# Swapping residues in an antibody against ribosomal silencing factor RsfS

The target is bacterial RsfS: MKNVKNTLNSKHMLSTISNLLSEHHAINITTIDVKQTTSFTDFMLICEGTSQRHIEALVDELIKSPLITVRNKSQNKCKDDLWMVVDCLDVVVHIMHKDARHHYQLEKLWEPI

The starting antibody Fv, numbered sequentially along each chain: VH: EVQLVQSGPELKKPGASVKVSCKASGYTFTESIINWVRQAPGQGLEWMGWIDPGTGKTTYADDFKGRFVFSLDTSVSTAYLQISSLKAEDTAVYYCERVQGRDNWGQGTLVTVSS VL: DIQVTQSPSSLSASVGDRVTITCITSTDVQFFLNWYQQKPGKVPKLLISGAIILVPGVPSRFSGSGSGTDFTLTISSLQPEDVATYYCLQLKLSGETFGQGTKVEIK

The two are predicted to dock like this:
């Protein structure tokens, strides 16, 4: 049996990714519709891992899932990164240690000034 | 409205010290990192380092380890840059910046060091 | 330290032209790259966060692309108010580095 998951709308992909990350204990999962701010993707998903090892494990789960297409797998190798990005085409996933999330606060782009 | 208001211009002689202030308002001071950025006249931007008002942790660029010290007074939501043993090449505009999603820059502080 | 090479150092283009500015890092910085605009006599302004995210309020003619070591800022249709110097910044937590800047002018 063969399904072409890349024909699904970006909301279905977002739900699939969110559920996978939650199942593997990602913390504070936040999703943001970015269709108005970039043509690169439809959604940003921002979440936390508890350690560099946990962040790497979350990335590995996304990469190995048969339900998720990942464009740029080479981004996973920096030892002192507290922020990993996984490009899942219609969804870009940001997996951050709390220190990186505090530092960059990407979701505040959409808060009122 | 988020604002970062810096102290006024300084004229100093070599060997002196200067302390630039950056007063924040319109947000919770301890929630946002403060960058310090230097721009010498006619030159590009140069990252000096950052300070986390929530933890007090600092990171300095290599060229700014030593004579350049970041500090805070959280009771008045103010970050400070102190430069000791001033040299002529320290002449520049010094900016503070809140680097969070939407950035906010102080207006800059011109420090002029001349004999 | 991570080196950042920005090109070109300056360019001159006509109103309506597509403008492309590139930024190359010495090591893989993933999406840790911002783009800034500085108009003469003004403070810098963030245009693009995290390589690809257009900051709200920035005109949609600006876009960012790339990841890893190669990054591009594009102005799809240059306007007179876009005369400025543009900087990229790699911003890994271990330390940050500005590119040298690209001065954009109207010919």

All structures and binding effects here are a model's predictions, not measurements.

## Heavy-chain Trp50Tyr, light-chain Leu54Ser

Heavy-chain Trp50, in CDR-H2, rests against target His103, while light-chain Leu54 has no steady partner. Swapped into the starting design, our baseline, the pair leaves predicted binding about the same, so neither is kept. Tyr50 still meets His103, suggesting either aromatic ring serves, and Ser54 only grazes target Trp110.

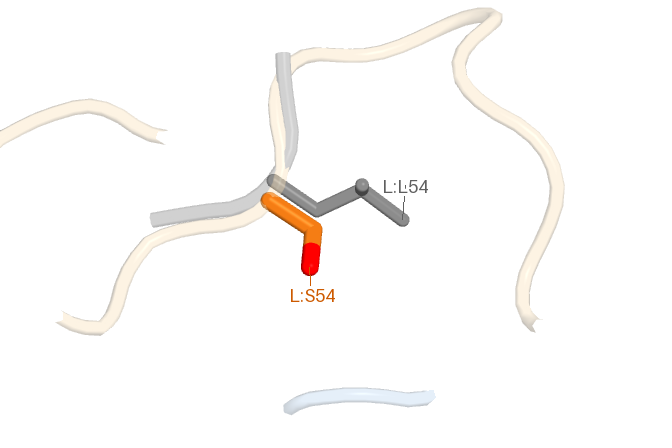
Light-chain Leu54Ser, old binder overlaid on the new pose, with old side chains gray, new ones orange and target residues blue (none is close enough to draw here). Dashes in these pictures mark polar contacts in a single prediction; the text goes by what most predictions agree on, which may be fewer bonds.

## Heavy-chain Arg102Leu, light-chain Ser94Gly

Heavy-chain Arg102, in CDR-H3, hydrogen-bonds to the target's Leu109 backbone and leans on Ile113. Light-chain Ser94 has no steady contact. Next to the baseline, this variant is predicted to bind worse. Its pose is uncertain, but leucine's side chain cannot hydrogen-bond, which may matter.

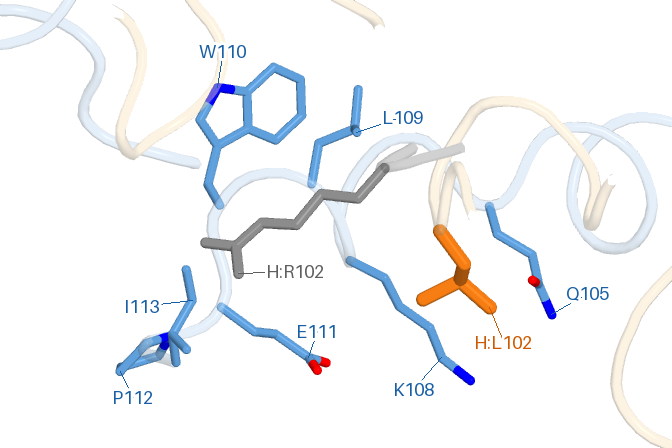
Heavy-chain Arg102Leu near target Leu109 and Ile113.

## Heavy-chain Glu31Arg, light-chain Phe31Pro and Leu91Tyr

Heavy-chain Glu31 salt-bridges target Lys108 and bonds through its backbone to Gln105. Light-chain Phe31 touches target Val85, and light-chain Leu91 packs and bonds with target Tyr104. Predicted binding heads sharply downward, and no reliable pose emerges. Arginine facing lysine, a lost ring and crowding near Tyr104 are all plausible causes.

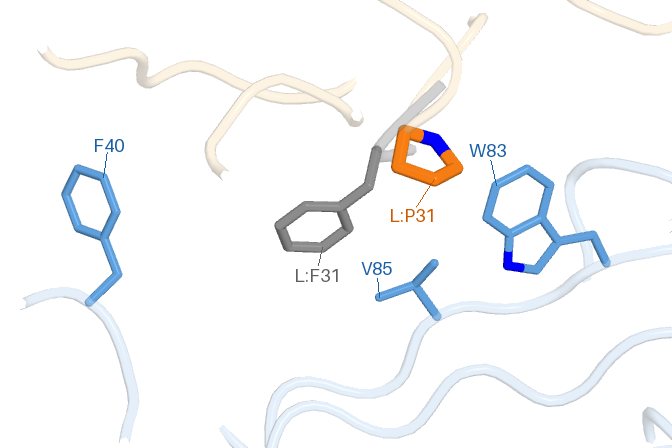
Light-chain Phe31Pro near target Phe40, Trp83 and Val85.

## Light-chain Asp28Ser and Glu96Lys

Light-chain Asp28 has no steady partner, and Glu96 brushes target His103. With these swaps, the modelled hold loosens. Ser28 grazes target Gln75, Lys96 contacts nothing steadily, and heavy-chain Glu31 loses its salt bridge. Making the binder more positive may be unhelpful here.

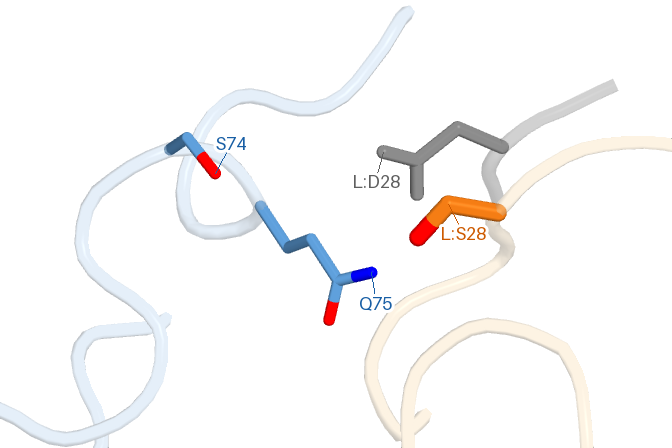
Light-chain Asp28Ser beside target Ser74 and Gln75.

## Heavy-chain Ile33His, light-chain Leu54Glu and Leu91Pro

Heavy-chain Ile33 sits against target His103, light-chain Leu54 is unengaged, and light-chain Leu91 holds target Tyr104. The predicted result is a large loss. With no trustworthy pose the cause is unclear, though proline could distort CDR-L3 where it meets Tyr104.

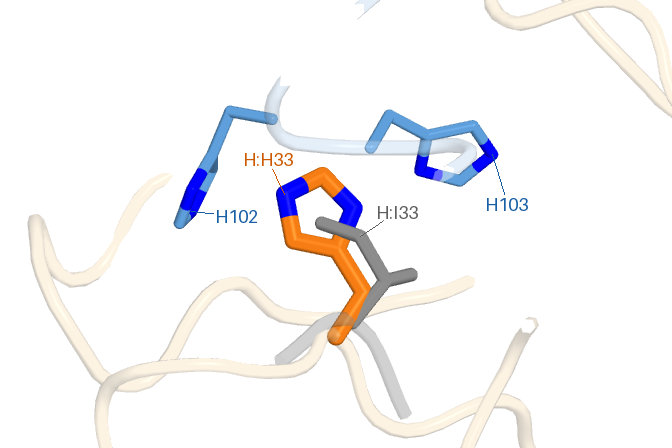
Heavy-chain Ile33His near target His102 and His103.

## Heavy-chain Val99Ile, light-chain Phe32Leu and Lys92Tyr

Heavy-chain Val99 grazes target His103. Light-chain Phe32 lies against target Trp83 and Tyr104, and light-chain Lys92 skims target Cys78, Asp81 and Tyr104. Together, the swaps impair predicted binding. Leu32 keeps both aromatic partners, but the pose shifts, perhaps at a cost: heavy-chain Arg102 and light-chain Leu91 lose their hydrogen bonds.

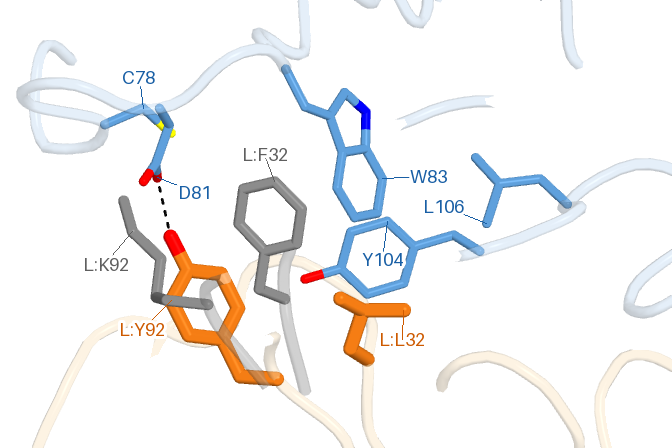
Light-chain Phe32Leu and Lys92Tyr around target Asp81, Trp83 and Tyr104.

## Heavy-chain Asp52Glu and Gly101Tyr, light-chain Ser49Val

Heavy-chain Asp52 brushes target His102, and heavy-chain Gly101 bonds backbone to backbone with target Tyr104. Light-chain Ser49, in the framework, skims target Leu106 and Leu109. This variant is predicted to bind about equally well, so the baseline stands. Tyr101 trades the bond for packing on target Lys108, and Val49 meets Leu109 as light-chain Pro56 leaves it. The exchanges may cancel.

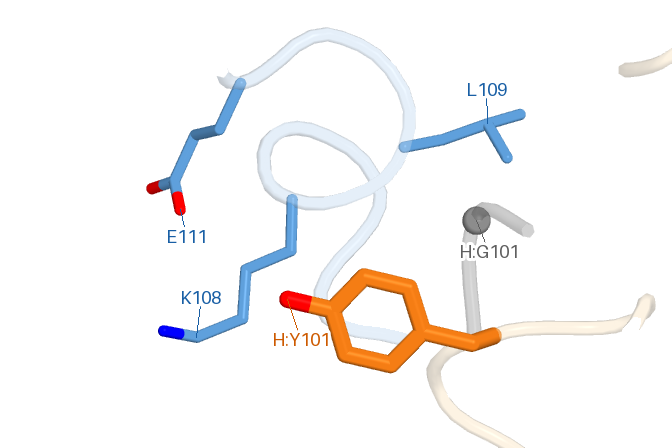
Heavy-chain Gly101Tyr near target Lys108 and Leu109, with the old binder overlaid on the new pose.

## Heavy-chain Pro53Ala, light-chain Leu93Met

Heavy-chain Pro53 has no steady contact. Light-chain Leu93, in CDR-L3, nestles among target Leu82, His103 and Tyr104. Predicted binding moves upward, and both swaps join the baseline.

Met93 keeps those partners, reaches target Asp99 and Ala100, and bonds to Tyr104 through its backbone. Its long, flexible side chain probably fills this site better. Ala53 stays unengaged, though it could help indirectly.

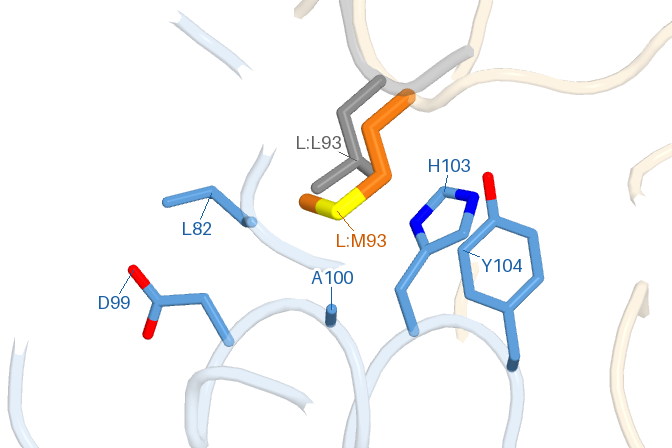
Light-chain Leu93Met among target Leu82, Asp99, Ala100, His103 and Tyr104.

## Heavy-chain Val99Thr, light-chain Met93Phe

Heavy-chain Val99 lightly touches target His103, while light-chain Met93 spans the site from target Leu82 to Tyr104. With this pair, the computed grip weakens. Thr99 behaves much like valine, but Phe93 loses target Asp99 and the Tyr104 bond. A rigid ring seems to fit less well than methionine.

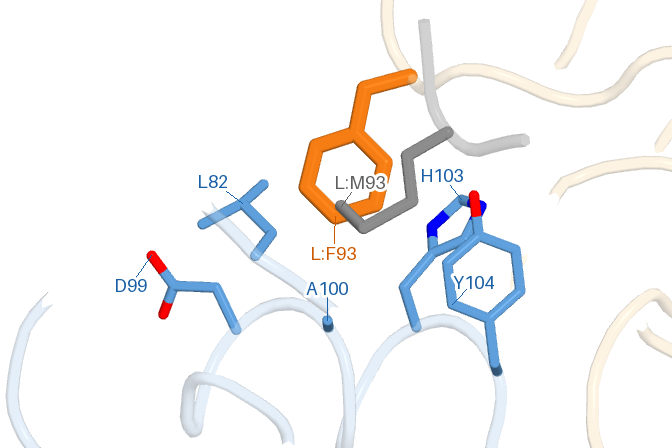
Light-chain Met93Phe among target Leu82, Asp99, His103 and Tyr104.

## Heavy-chain Glu31Asp and Ser32His, light-chain Phe32Lys

Heavy-chain Glu31 engages target Gln105 and Lys108, heavy-chain Ser32 has no steady partner, and light-chain Phe32 rests on target Trp83. The prediction is a large gain, and all three swaps enter the baseline.

Asp31 keeps the Gln105 bond without the salt bridge, and His32 skims target His102, Gln105 and Lys108. Lys32 still packs against Trp83 and now bonds to its backbone, a job suited to a long hydrocarbon stem with an amine tip. Light-chain Phe31 gains target Asp87 and Val92, and heavy-chain Arg98 no longer sits near the like-charged Lys108. Any of these could contribute.

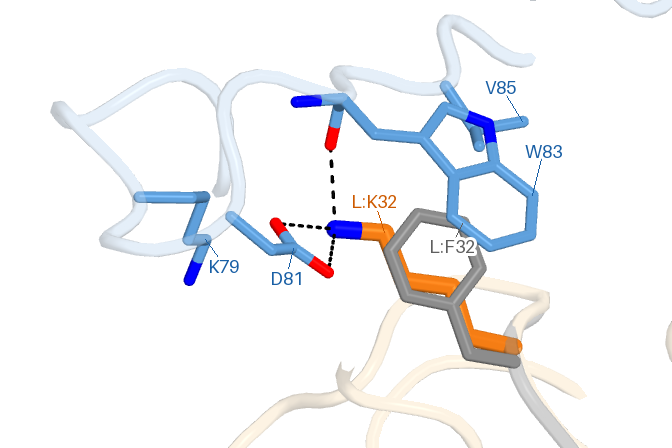
Light-chain Phe32Lys near target Asp81, Trp83 and Val85.

## Heavy-chain Arg102Leu, light-chain Asp28Tyr and Leu91Ile

Heavy-chain Arg102 holds target Leu109 and Ile113. Light-chain Asp28 grazes target Gln75, and light-chain Leu91 touches target Tyr104. Swapped into the baseline, the trio severely impairs predicted binding. Tyr28 finds target Asn76 and Ile91 adds target Trp83, but Leu102 merely brushes target Lys108. As in the earlier Arg102Leu step, losing arginine's reach and hydrogen bond is a likely cost.

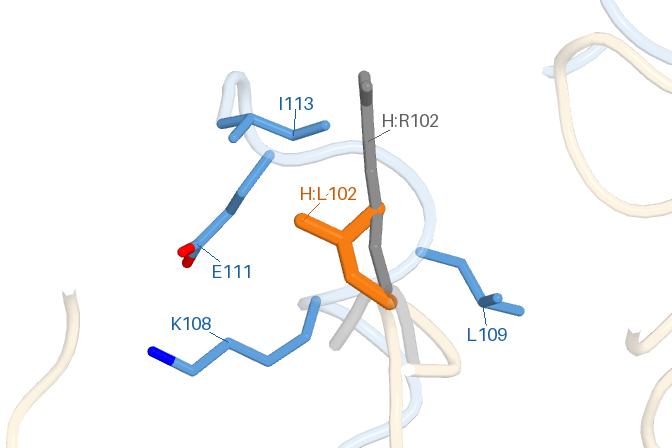
Heavy-chain Arg102Leu near target Lys108, Leu109 and Ile113.

## Heavy-chain Val99Ile and Gln100Phe

Heavy-chain Val99 skims target His103 and Tyr104. Heavy-chain Gln100 bonds to the target's His102 backbone and lies against Tyr104 and Gln105. This variant is expected to bind worse than the baseline. Ile99 loses contact, while Phe100 adds packing on His103 without the bond. Light-chain Met93 stops packing on Tyr104, so the extra bulk may disturb its neighbors.

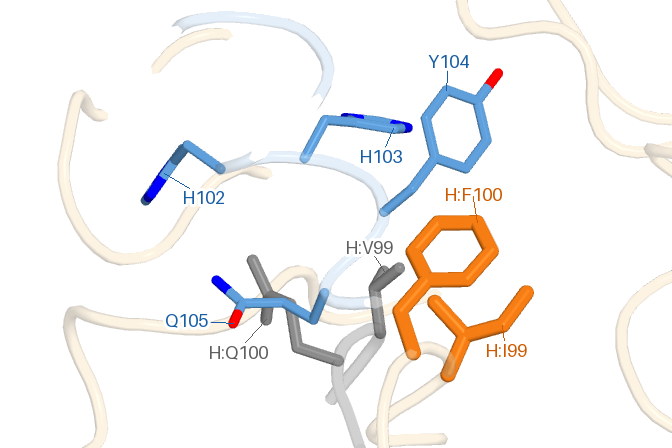
Heavy-chain Val99Ile and Gln100Phe beside target His102, His103, Tyr104 and Gln105.

## Light-chain Phe31Tyr, Ser49Pro and Leu54Ile

Light-chain Phe31 now covers target Phe40, Val85, Asp87 and Val92. Ser49 grazes target Leu109, and Leu54 pairs its backbone with target Thr37. Predicted binding falls steeply. Tyr31 retains only Val85, Pro49 meets Leu109, and Ile54 moves to target Thr38 without the bond. Light-chain Gln30 and Lys32 also lose hydrogen bonds, suggesting CDR-L1 has become unseated.

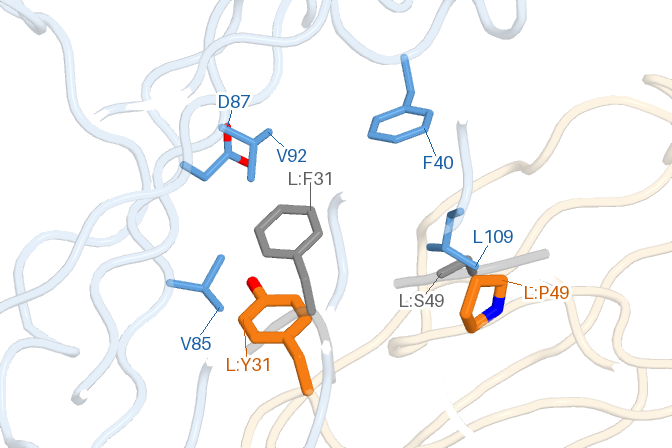
Light-chain Phe31Tyr and Ser49Pro with target Phe40, Val85, Asp87, Val92 and Leu109.

## Heavy-chain Trp50Tyr and Gly101Met, light-chain Val55Thr

Heavy-chain Trp50 touches target His103, heavy-chain Gly101 skims target Tyr104, Gln105, Lys108 and Leu109, and light-chain Val55 rests on Leu109. With these swaps, the modelled hold loosens greatly. Tyr50 keeps His103, Met101 only grazes Leu109, and polar Thr55 lets go. Since tyrosine was tolerated earlier at both heavy-chain positions, the lost greasy contact at Val55 is a reasonable suspect.

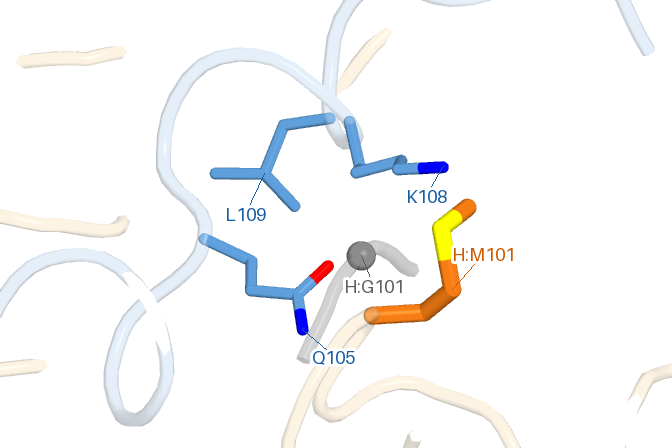
Heavy-chain Gly101Met near target Gln105, Lys108 and Leu109.

## Light-chain Ile53Glu and Leu54Glu

Light-chain Ile53, in CDR-L2, sits among target Val34, Met44, Leu109 and Trp110, with Leu54 alongside target Thr37. The forecast is a loss. Glu53 bonds to target His94 and touches Phe40 and Trp110, but gives up its other partners. Glu54's backbone bond moves to target Thr38. This largely hydrophobic patch probably disfavors charge.

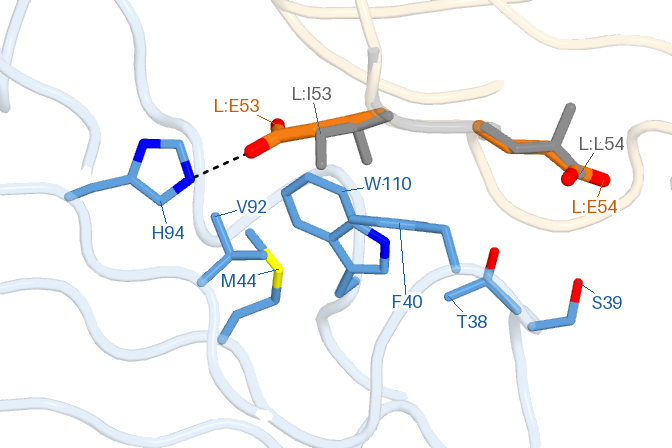
Light-chain Ile53Glu and Leu54Glu near target Thr38, Phe40, His94 and Trp110, with the old binder overlaid on the new pose.

## Heavy-chain Ile33Tyr, light-chain Ser49Glu

Heavy-chain Ile33 touches target His103, and light-chain Ser49 brushes target Leu109. Together, the swaps reduce predicted binding. Tyr33 adds target His102, but heavy-chain Asp52 loses its bond to that histidine, and Glu49 presses against Leu109. Crowding, or a charge beside leucine, could outweigh the added contact.

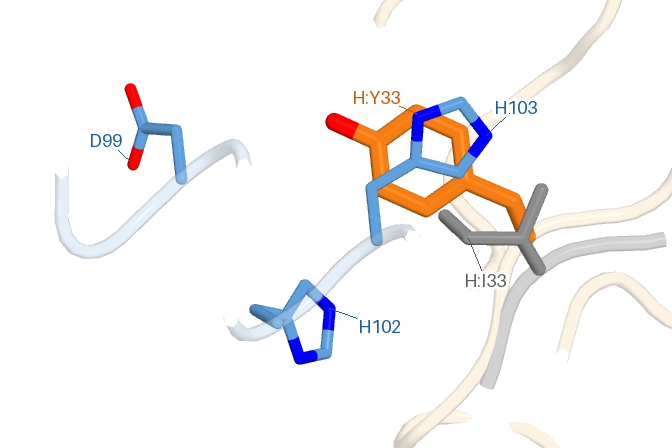
Heavy-chain Ile33Tyr near target Asp99, His102 and His103.

## Heavy-chain Ile33Gly and Gln100Ser

Heavy-chain Ile33 meets target His103, while heavy-chain Gln100 engages target His102, Tyr104 and Gln105. Next to the baseline, this variant is predicted to bind better, and both swaps are kept.

Gly33 has no steady contact and Ser100 only light ones. Elsewhere, heavy-chain His32 settles against target Lys108, light-chain Gln30 against target Cys78, and light-chain Lys32 against target Val85. Smaller side chains may let the antibody seat better, consistent with the losses in steps that put rings at these positions.

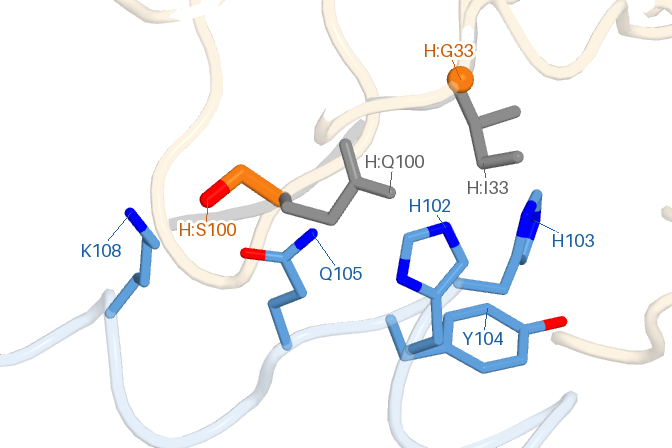
Heavy-chain Ile33Gly and Gln100Ser near target His103, Tyr104, Gln105 and Lys108.

## The resulting design

The best design overall is: VH: EVQLVQSGPELKKPGASVKVSCKASGYTFTDHGINWVRQAPGQGLEWMGWIDAGTGKTTYADDFKGRFVFSLDTSVSTAYLQISSLKAEDTAVYYCERVSGRDNWGQGTLVTVSS VL: DIQVTQSPSSLSASVGDRVTITCITSTDVQFKLNWYQQKPGKVPKLLISGAIILVPGVPSRFSGSGSGTDFTLTISSLQPEDVATYYCLQLKMSGETFGQGTKVEIK

It carries heavy-chain Glu31Asp, Ser32His, Ile33Gly, Pro53Ala and Gln100Ser, plus light-chain Phe32Lys and Leu93Met. It is predicted to bind far better than the start, with a confidently modelled interface.

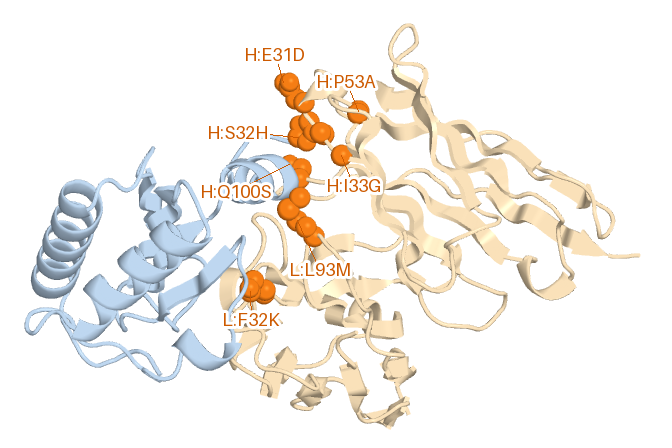
The final complex, with the target pale blue, the binder pale orange and the changed side chains as orange spheres.

## What RsfS wants from a binder

Around target His103 and Tyr104, the predictions favor flexible methionine at light-chain 93, leucine at light-chain 91, an aromatic at heavy-chain 50, and small residues at heavy-chain 33 and 100. Heavy-chain Asp31 and His32 suit the neighboring Gln105 and Lys108.

Along the target strand bearing Trp83 and Val85, they favor light-chain Phe31 for packing, flanked by Gln30 and Lys32 for bonds to the target's backbone. In the final model, Lys32 also salt-bridges target Asp80. Near target Leu109 and Trp110, they favor hydrophobic light-chain Ile53 and Val55, with heavy-chain Arg102 reaching the Leu109 backbone.

They argue against charged or polar replacements on that hydrophobic patch, new prolines at light-chain 31, 49 or 91, and added bulk near target His103. Because every step combined swaps, these preferences remain inferences.